Side-chain replacements in a minibinder against a Marinifilaceae pyrophosphokinase

The target was 2-amino-4-hydroxy-6-hydroxymethyldihydropteridine pyrophosphokinase from Marinifilaceae, or possibly one domain of it: MAKVIFLIGGNLGDREQILKDSANYLEKDIGKVNQCSSIYETEPWGFEHELNFLNQVLAIETKLSPLEVLERTQSIEKIMGRIRKKNRYSERTIDIDILFYDSQIYHSDHLEIPHPRIQERMFALMPMNEILPDLVHPILNKTINELFNECQDKLEVKRFV

The starting design was a 63-residue minibinder: SEDEAWDILDENPDLTEEEIAELFKKYIPGAELVEIDGVDYIRYKDEDGKIQVIPIEFLMPVN

Modelled complex:
């Protein structure tokens, strides 16, 4: 079993339901959700909007390899994109990013683990710091808490509810 | 094409699992039905070159 850390996010419509549906798909097809952060709201670069990004971090145990996990997340994104298009009141995409896969370092044309520039993104660091403050970044050799405290990202990130 | 398969799926909510698998195989070159741990998946490479691995049950109507 491997521990995979996901960042899920949506920016329009019924964002909370989108995050919940994504977590349910991830659990059914990838593995048990062991930890789930609060939901955080992030304004887009330079602008404030009522429908900003909501982000949430999930920790999931899986038997799948890193590439198999990627394929499943791409499929979930495709399914959810089609369902949301059919609903005229929902114009949204879901983003499911793989942040970590245990302490592995994986590079290919289609997948980079740990996800690049985590240390520059408060919308990833804040939810990770809530549930995984002691997780060590295998390239930077710093804990999430250290990266959170050092982060220079000025983008406002708030707990959503 | 992939778009044709998804459009037909959207227009025909009463398709069975077998009919959905045949639909994707007909319109998406290289699409195949695979069984993984007792669950049937449709597996194909989309137009962006990304591998899609979708449980057939996720393509069934939720209503």
């Amino acid at each position: 079993m491997a521990k995979v850390i996901f960042l899920i996010g949506g920016n329009l419509g019924d964002r909370e339901q989108i995050l919940k549906d994504s977590a349910n798909y991830l659990e059914k097809d990838i593995g048990k959700v062991n930890q789930c952060s609060s939901i955080y709201e992030t304004e887009p670069w330079g602008f404030e909007h009522e429908l900003n990004f909501l982000n949430q971090v999930l920790a999931i145990e899986t038997k799948l390899s890193p590439l198999e996990v990627l394929e499943r997340t791409q499929s979930i994104e495709k399914i959810m994109g089609r369902i949301r298009k059919k609903n005229r009141y929902s114009e949204r995409t879901i983003d499911i990013d793989i942040l970590f896969y245990d302490s592995q370092i994986y590079h290919s044309d289609h997948l980079e683990i740990p996800h690049p520039r985590i240390q520059e993104r408060m919308f990833a660091l804040m939810p990770m710091n809530e549930i995984l403050p002691d997780l060590v970044h295998p390239i930077l050799n710093k804990t999430i808490n250290e990266l959170f405290n050092e982060c220079q990202d000025k983008l406002e990130v708030k707990r959503f509810v | 094409s992939e778009d044709e398969a998804w459009d037909i799926l959207d227009e025909n909510p009463d398709l069975t699992e077998e009919e959905i698998a045949e639909l994707f195989k007909k319109y998406i070159p290289g699409a195949e039905l695979v069984e993984i741990d007792g669950v049937d998946y449709i597996r194909y490479k989309d137009e962006d070159g990304k591998i899609q691995v979708i449980p057939i049950e996720f393509l069934m109507p939720v209503n």

The site was mostly helical. The binder's third strand lay along target E71, R72, Q74, S75, K78 and I79, its first helix faced K78 and R82, and its loop residue F58 rested on Y25, K28, D29 and I79. All structures were computed, and each effect came from comparing predictions, not measurements. Every replacement was made in the binder, on the running best.

The first design, D7M+F58V, was predicted to weaken the interaction. It removed the helix charge that had paired with target R82 and shrank the loop's aromatic ring to a small branched group. No reliable pose emerged, and the two effects could not be separated.

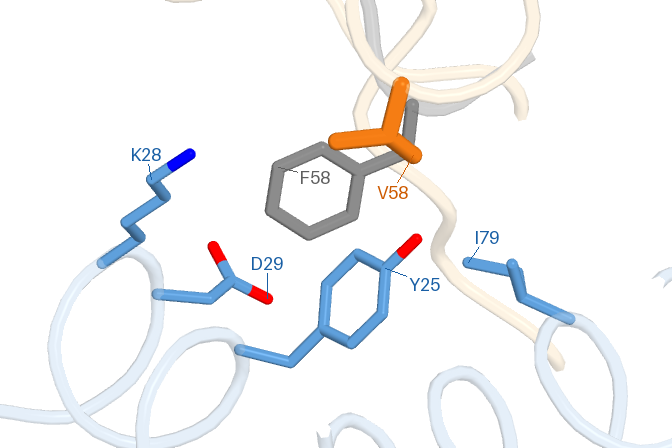
F58V overlaid on the earlier pose near target Y25, K28, D29 and I79, with the old side chain gray, the new one orange and target residues blue. The close-ups each come from a single predicted structure, whose polar contacts are dashed; the text counts only contacts that most of the models share.

With I51T applied, predicted binding went down. On the third strand, I51 had packed against target E71 and made a backbone hydrogen bond to Q74. The variant's placement was uncertain, but the smaller, polar threonine may have offered too little packing surface.

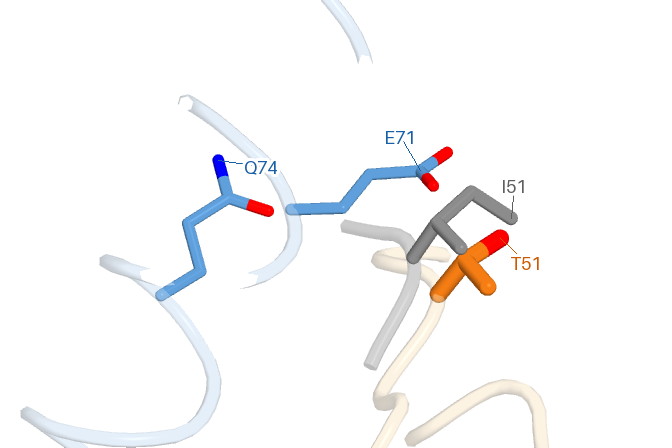
I51T beside target E71 and Q74.

Against the running best, E2V+R43M lost on predicted affinity. Helix residue E2 had formed a salt bridge with target K78, while R43 on the second strand only grazed E71. Both charges disappeared together, and without a dependable pose neither could be blamed.

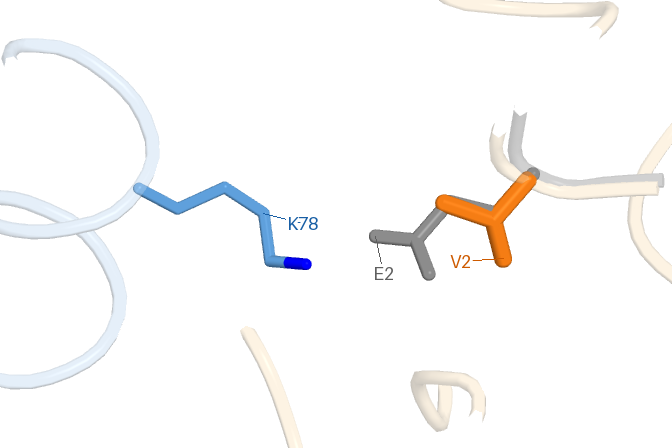
E2V overlaid on the earlier pose near target K78.

The binder bearing D10E+F58Y underperformed the running best in the prediction. The first replacement lengthened a helix acid that had only brushed target R82, and the second added a hydroxyl to the loop's ring. This pose was also uncertain, leaving the cause open.

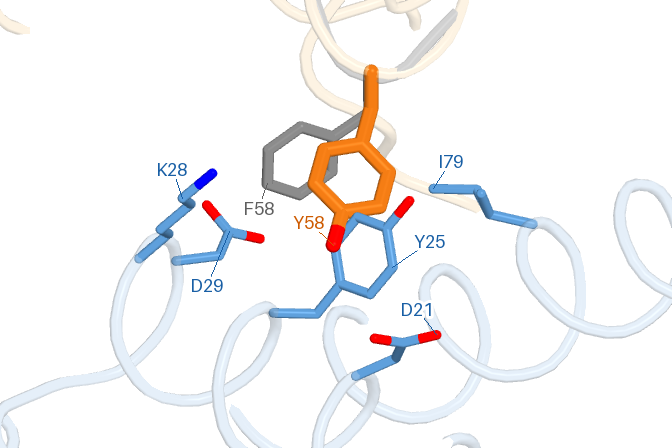
F58Y overlaid on the earlier pose near target D21, Y25, K28, D29 and I79.

Y41R+I51F was predicted to strengthen the interaction greatly, and became the running best. On the second strand, Y41 had hydrogen-bonded to target D29 and R72 and packed on the latter. R41 instead formed a salt bridge with D29, although it lay near the like charge of R72. F51 kept the isoleucine's contacts with E71 and Q74. Elsewhere, binder D37 gained a salt bridge to R72 and P55 stopped packing on D29. Better charge pairing and a broader side chain at 51 could both have contributed.

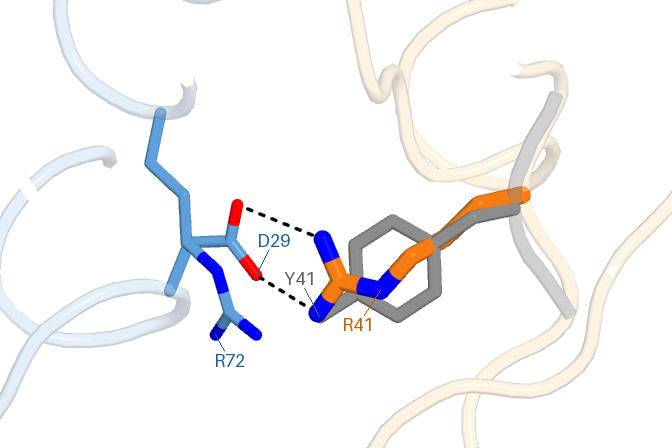
Y41R beside target D29 and R72.

When Q52L was added, predicted binding rose sharply, and this design was carried forward. The glutamine, on the third strand, had hydrogen-bonded to the side chain and backbone of target S75 and packed on K78. Leucine gave up those bonds and packed on both Q74 and K78. Covering the hydrocarbon stems of these polar residues was apparently worth more than hydrogen bonds that water could also supply.

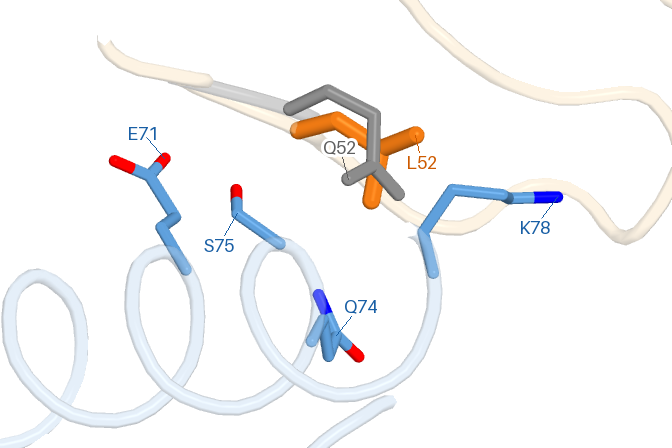
Q52L among target E71, Q74, S75 and K78.

W6F+F58W roughly tied with the running best on predicted affinity and was not retained. In the helix, W6 had packed on target K78, I79 and R82, whereas F6 kept only R82. W58 exchanged K28 for I76 while still covering Y25, D29 and I79, and binder R41 gained packing on R72.

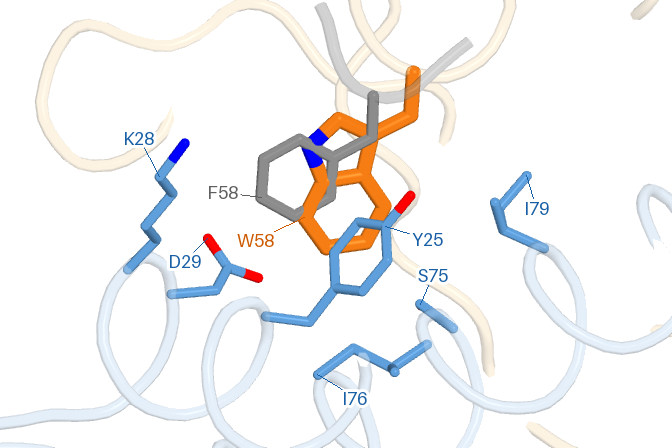
F58W, from the paired replacement, among target Y25, K28, D29, S75, I76 and I79.

The binder bearing F58W alone was predicted to perform like the running best, so F58 stayed. The tryptophan made the same exchange of K28 for I76, R41 again packed on R72, and binder W6 slipped off K78. The patch seemed to accept either ring, and the two ties suggested that W6F had cost little.

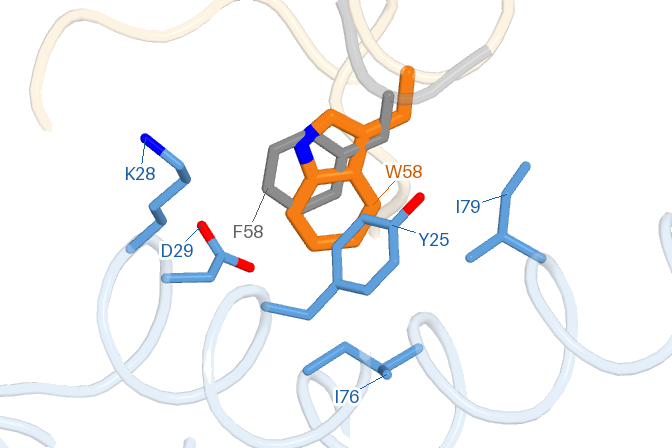
F58W alone among target Y25, K28, D29, I76 and I79.

E35T left the predicted interaction essentially unchanged and was set aside. Neither side chain at this first-strand position touched the target consistently, which probably explained the indifference.

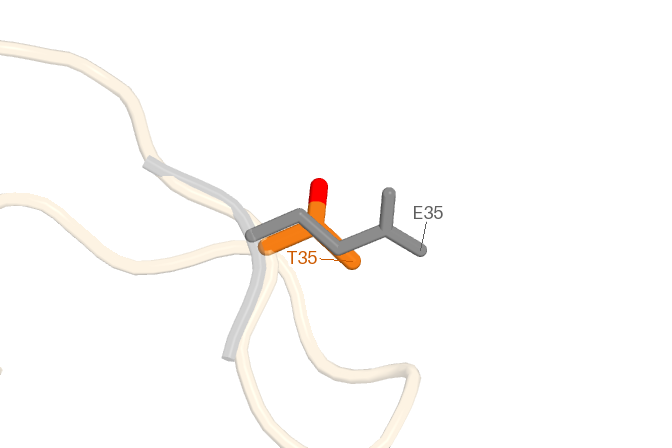
E35T, with no target residue close enough to be drawn.

With D46Q applied, predicted binding fell steeply. D46, on the second strand, had both packed against target K78 and formed a salt bridge with it, but the neutral glutamine hardly reached it. Binder W6 also lost I79, and F51 its backbone bond to Q74. New contacts from binder R43, K50 and V53 to target E71, H110 and R72, respectively, did not compensate, suggesting that the acid was an important anchor.

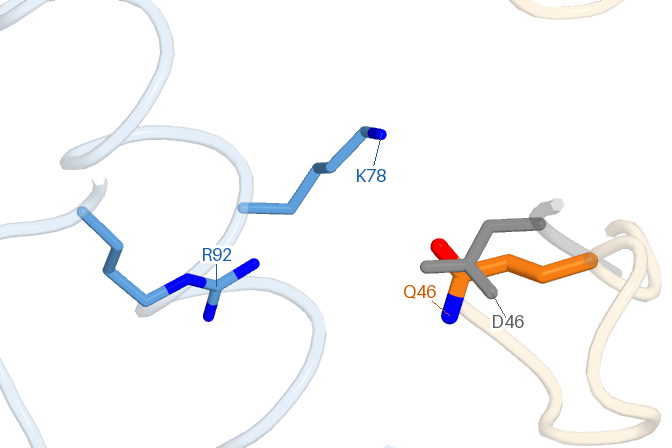
D46Q beside target K78 and R92.

Against the running best, F58Q lost heavily on predicted affinity and gave no trustworthy pose. A flexible amide was presumably a poor substitute for the ring spanning target Y25, K28, D29 and I79.

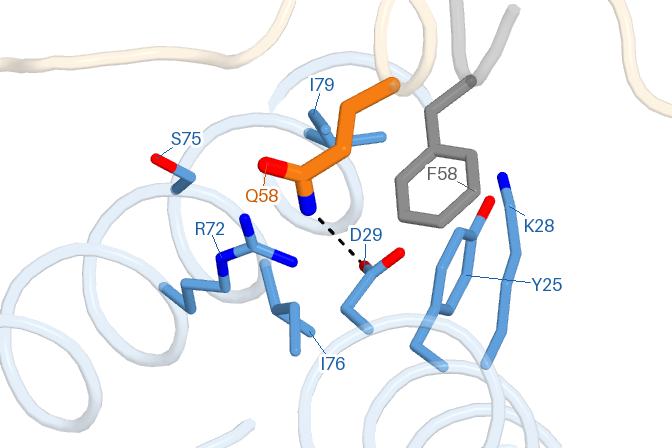
F58Q near target Y25, K28, D29, R72, S75, I76 and I79.

The binder bearing P55L was predicted to underperform the running best. Proline and leucine alike only skimmed target D29 from the third strand, so the local contacts did not explain the decline. Binder R41 gained packing on R72 while D37 lost its salt bridge there, perhaps because the proline had been restraining the backbone.

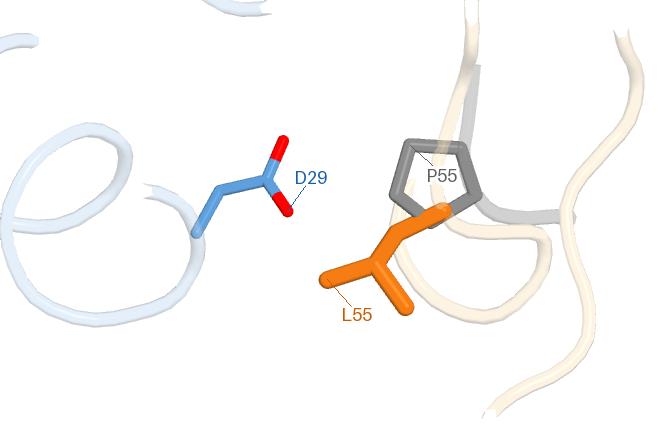
P55L beside target D29.

K50N made little difference to the predicted interaction and was not kept. The lysine, on the third strand, had packed on target Q74 near the like charge of R92. Asparagine kept the packing, removed that charge and added a hydrogen bond to Q74, but binder F51 lost its backbone bond to the same residue. These changes may have cancelled.

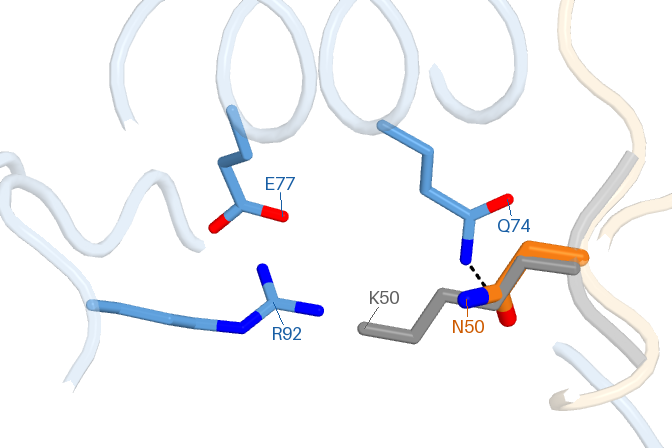
K50N near target Q74, E77 and R92.

When V53E was applied, predicted binding dropped sharply. Valine had packed on target E71 from the third strand, and glutamate put a negative charge beside that acid instead. The backbone bond to S75 survived, but the one from binder F51 to Q74 did not. Repulsion and lost packing were the likely causes.

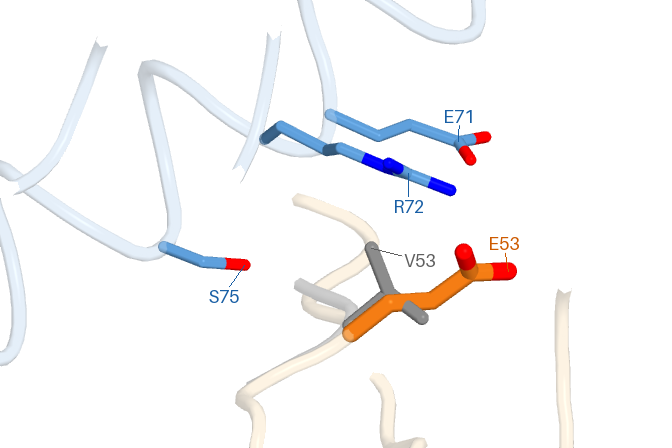
V53E among target E71, R72 and S75.

D3N+F58I lost by a wide margin on predicted affinity. In the running best, helix residue D3 only brushed target R82 and K85, and N3 still brushed R82. I58 held Y25 and I79 but gave up K28 and D29, while binder R41 gained packing on R72. Reduced coverage at 58 was a plausible cause, though the lost charge at 3 could have shared in it.

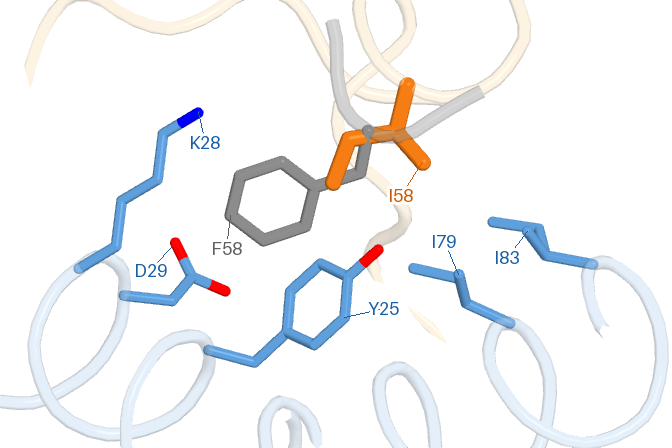
F58I near target Y25, K28, D29, I79 and I83.

The binder bearing W6F+R41Y fell short of the running best in the prediction. F6 kept target K78 and R82 but lost I79, and binder E2 gained packing on K78. The restored tyrosine hydrogen-bonded to and packed on D29 and R72, but the salt bridges from R41 to D29 and from D37 to R72 vanished. Since W6F had seemed tolerated earlier, the reversion was the likelier cause, although it was not tested alone.

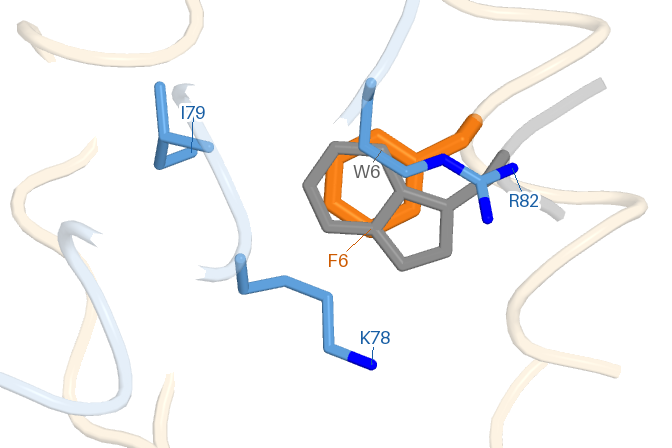
W6F beside target K78, I79 and R82.

F58N was predicted to weaken the interaction. Of the phenylalanine's partners, the asparagine kept only target I79. Binder W6 also lost I79, while R41 gained packing on R72. The small amide probably covered too little of the patch, though the contacts did not explain why glutamine had fared worse still.

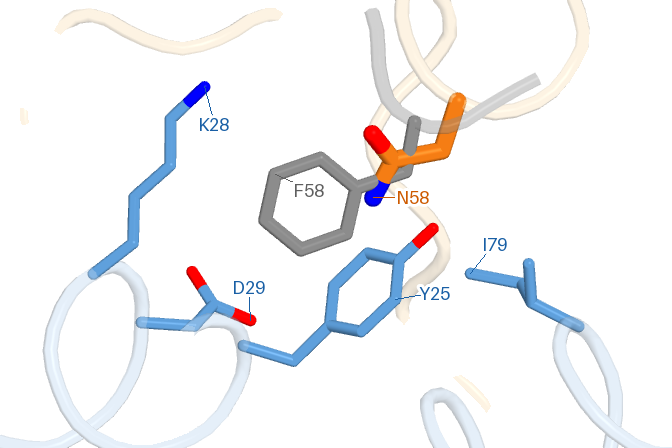
F58N near target Y25, K28, D29 and I79.

The best design overall carried Y41R+I51F+Q52L, had a confidently modelled interface, and was predicted to bind far better than the start: SEDEAWDILDENPDLTEEEIAELFKKYIPGAELVEIDGVDRIRYKDEDGKFLVIPIEFLMPVN

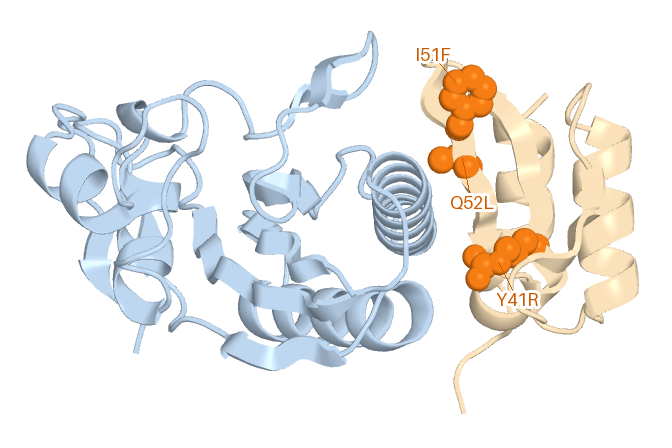
The final complex, with the target pale blue, the binder pale orange and the side chains that differ from the start as orange spheres.

For this target, the predictions favored a hydrophobic third strand flanked by complementary charges. Binder F51 and V53 packed on target E71, L52 on Q74 and K78, and I54 on S75 and I79, with backbone bonds to Q74 and S75 aligning the strand. Position 58 did best with phenylalanine or tryptophan over Y25 and I79, and an aromatic at 6 lay against R82. Among the charges, the acid at 46 facing K78 had the clearest support. The preferred arrangement also paired binder R41 with target D29, D37 with R72, E2 with K78 and D7 with R82, although these were not tested singly. Positions 35 and 50 each tolerated a neutral polar residue. The predictions argued against an acid at 53, neutralizing D46, leucine in place of P55, and polar side chains such as threonine at 51, glutamine at 52 or either amide at 58.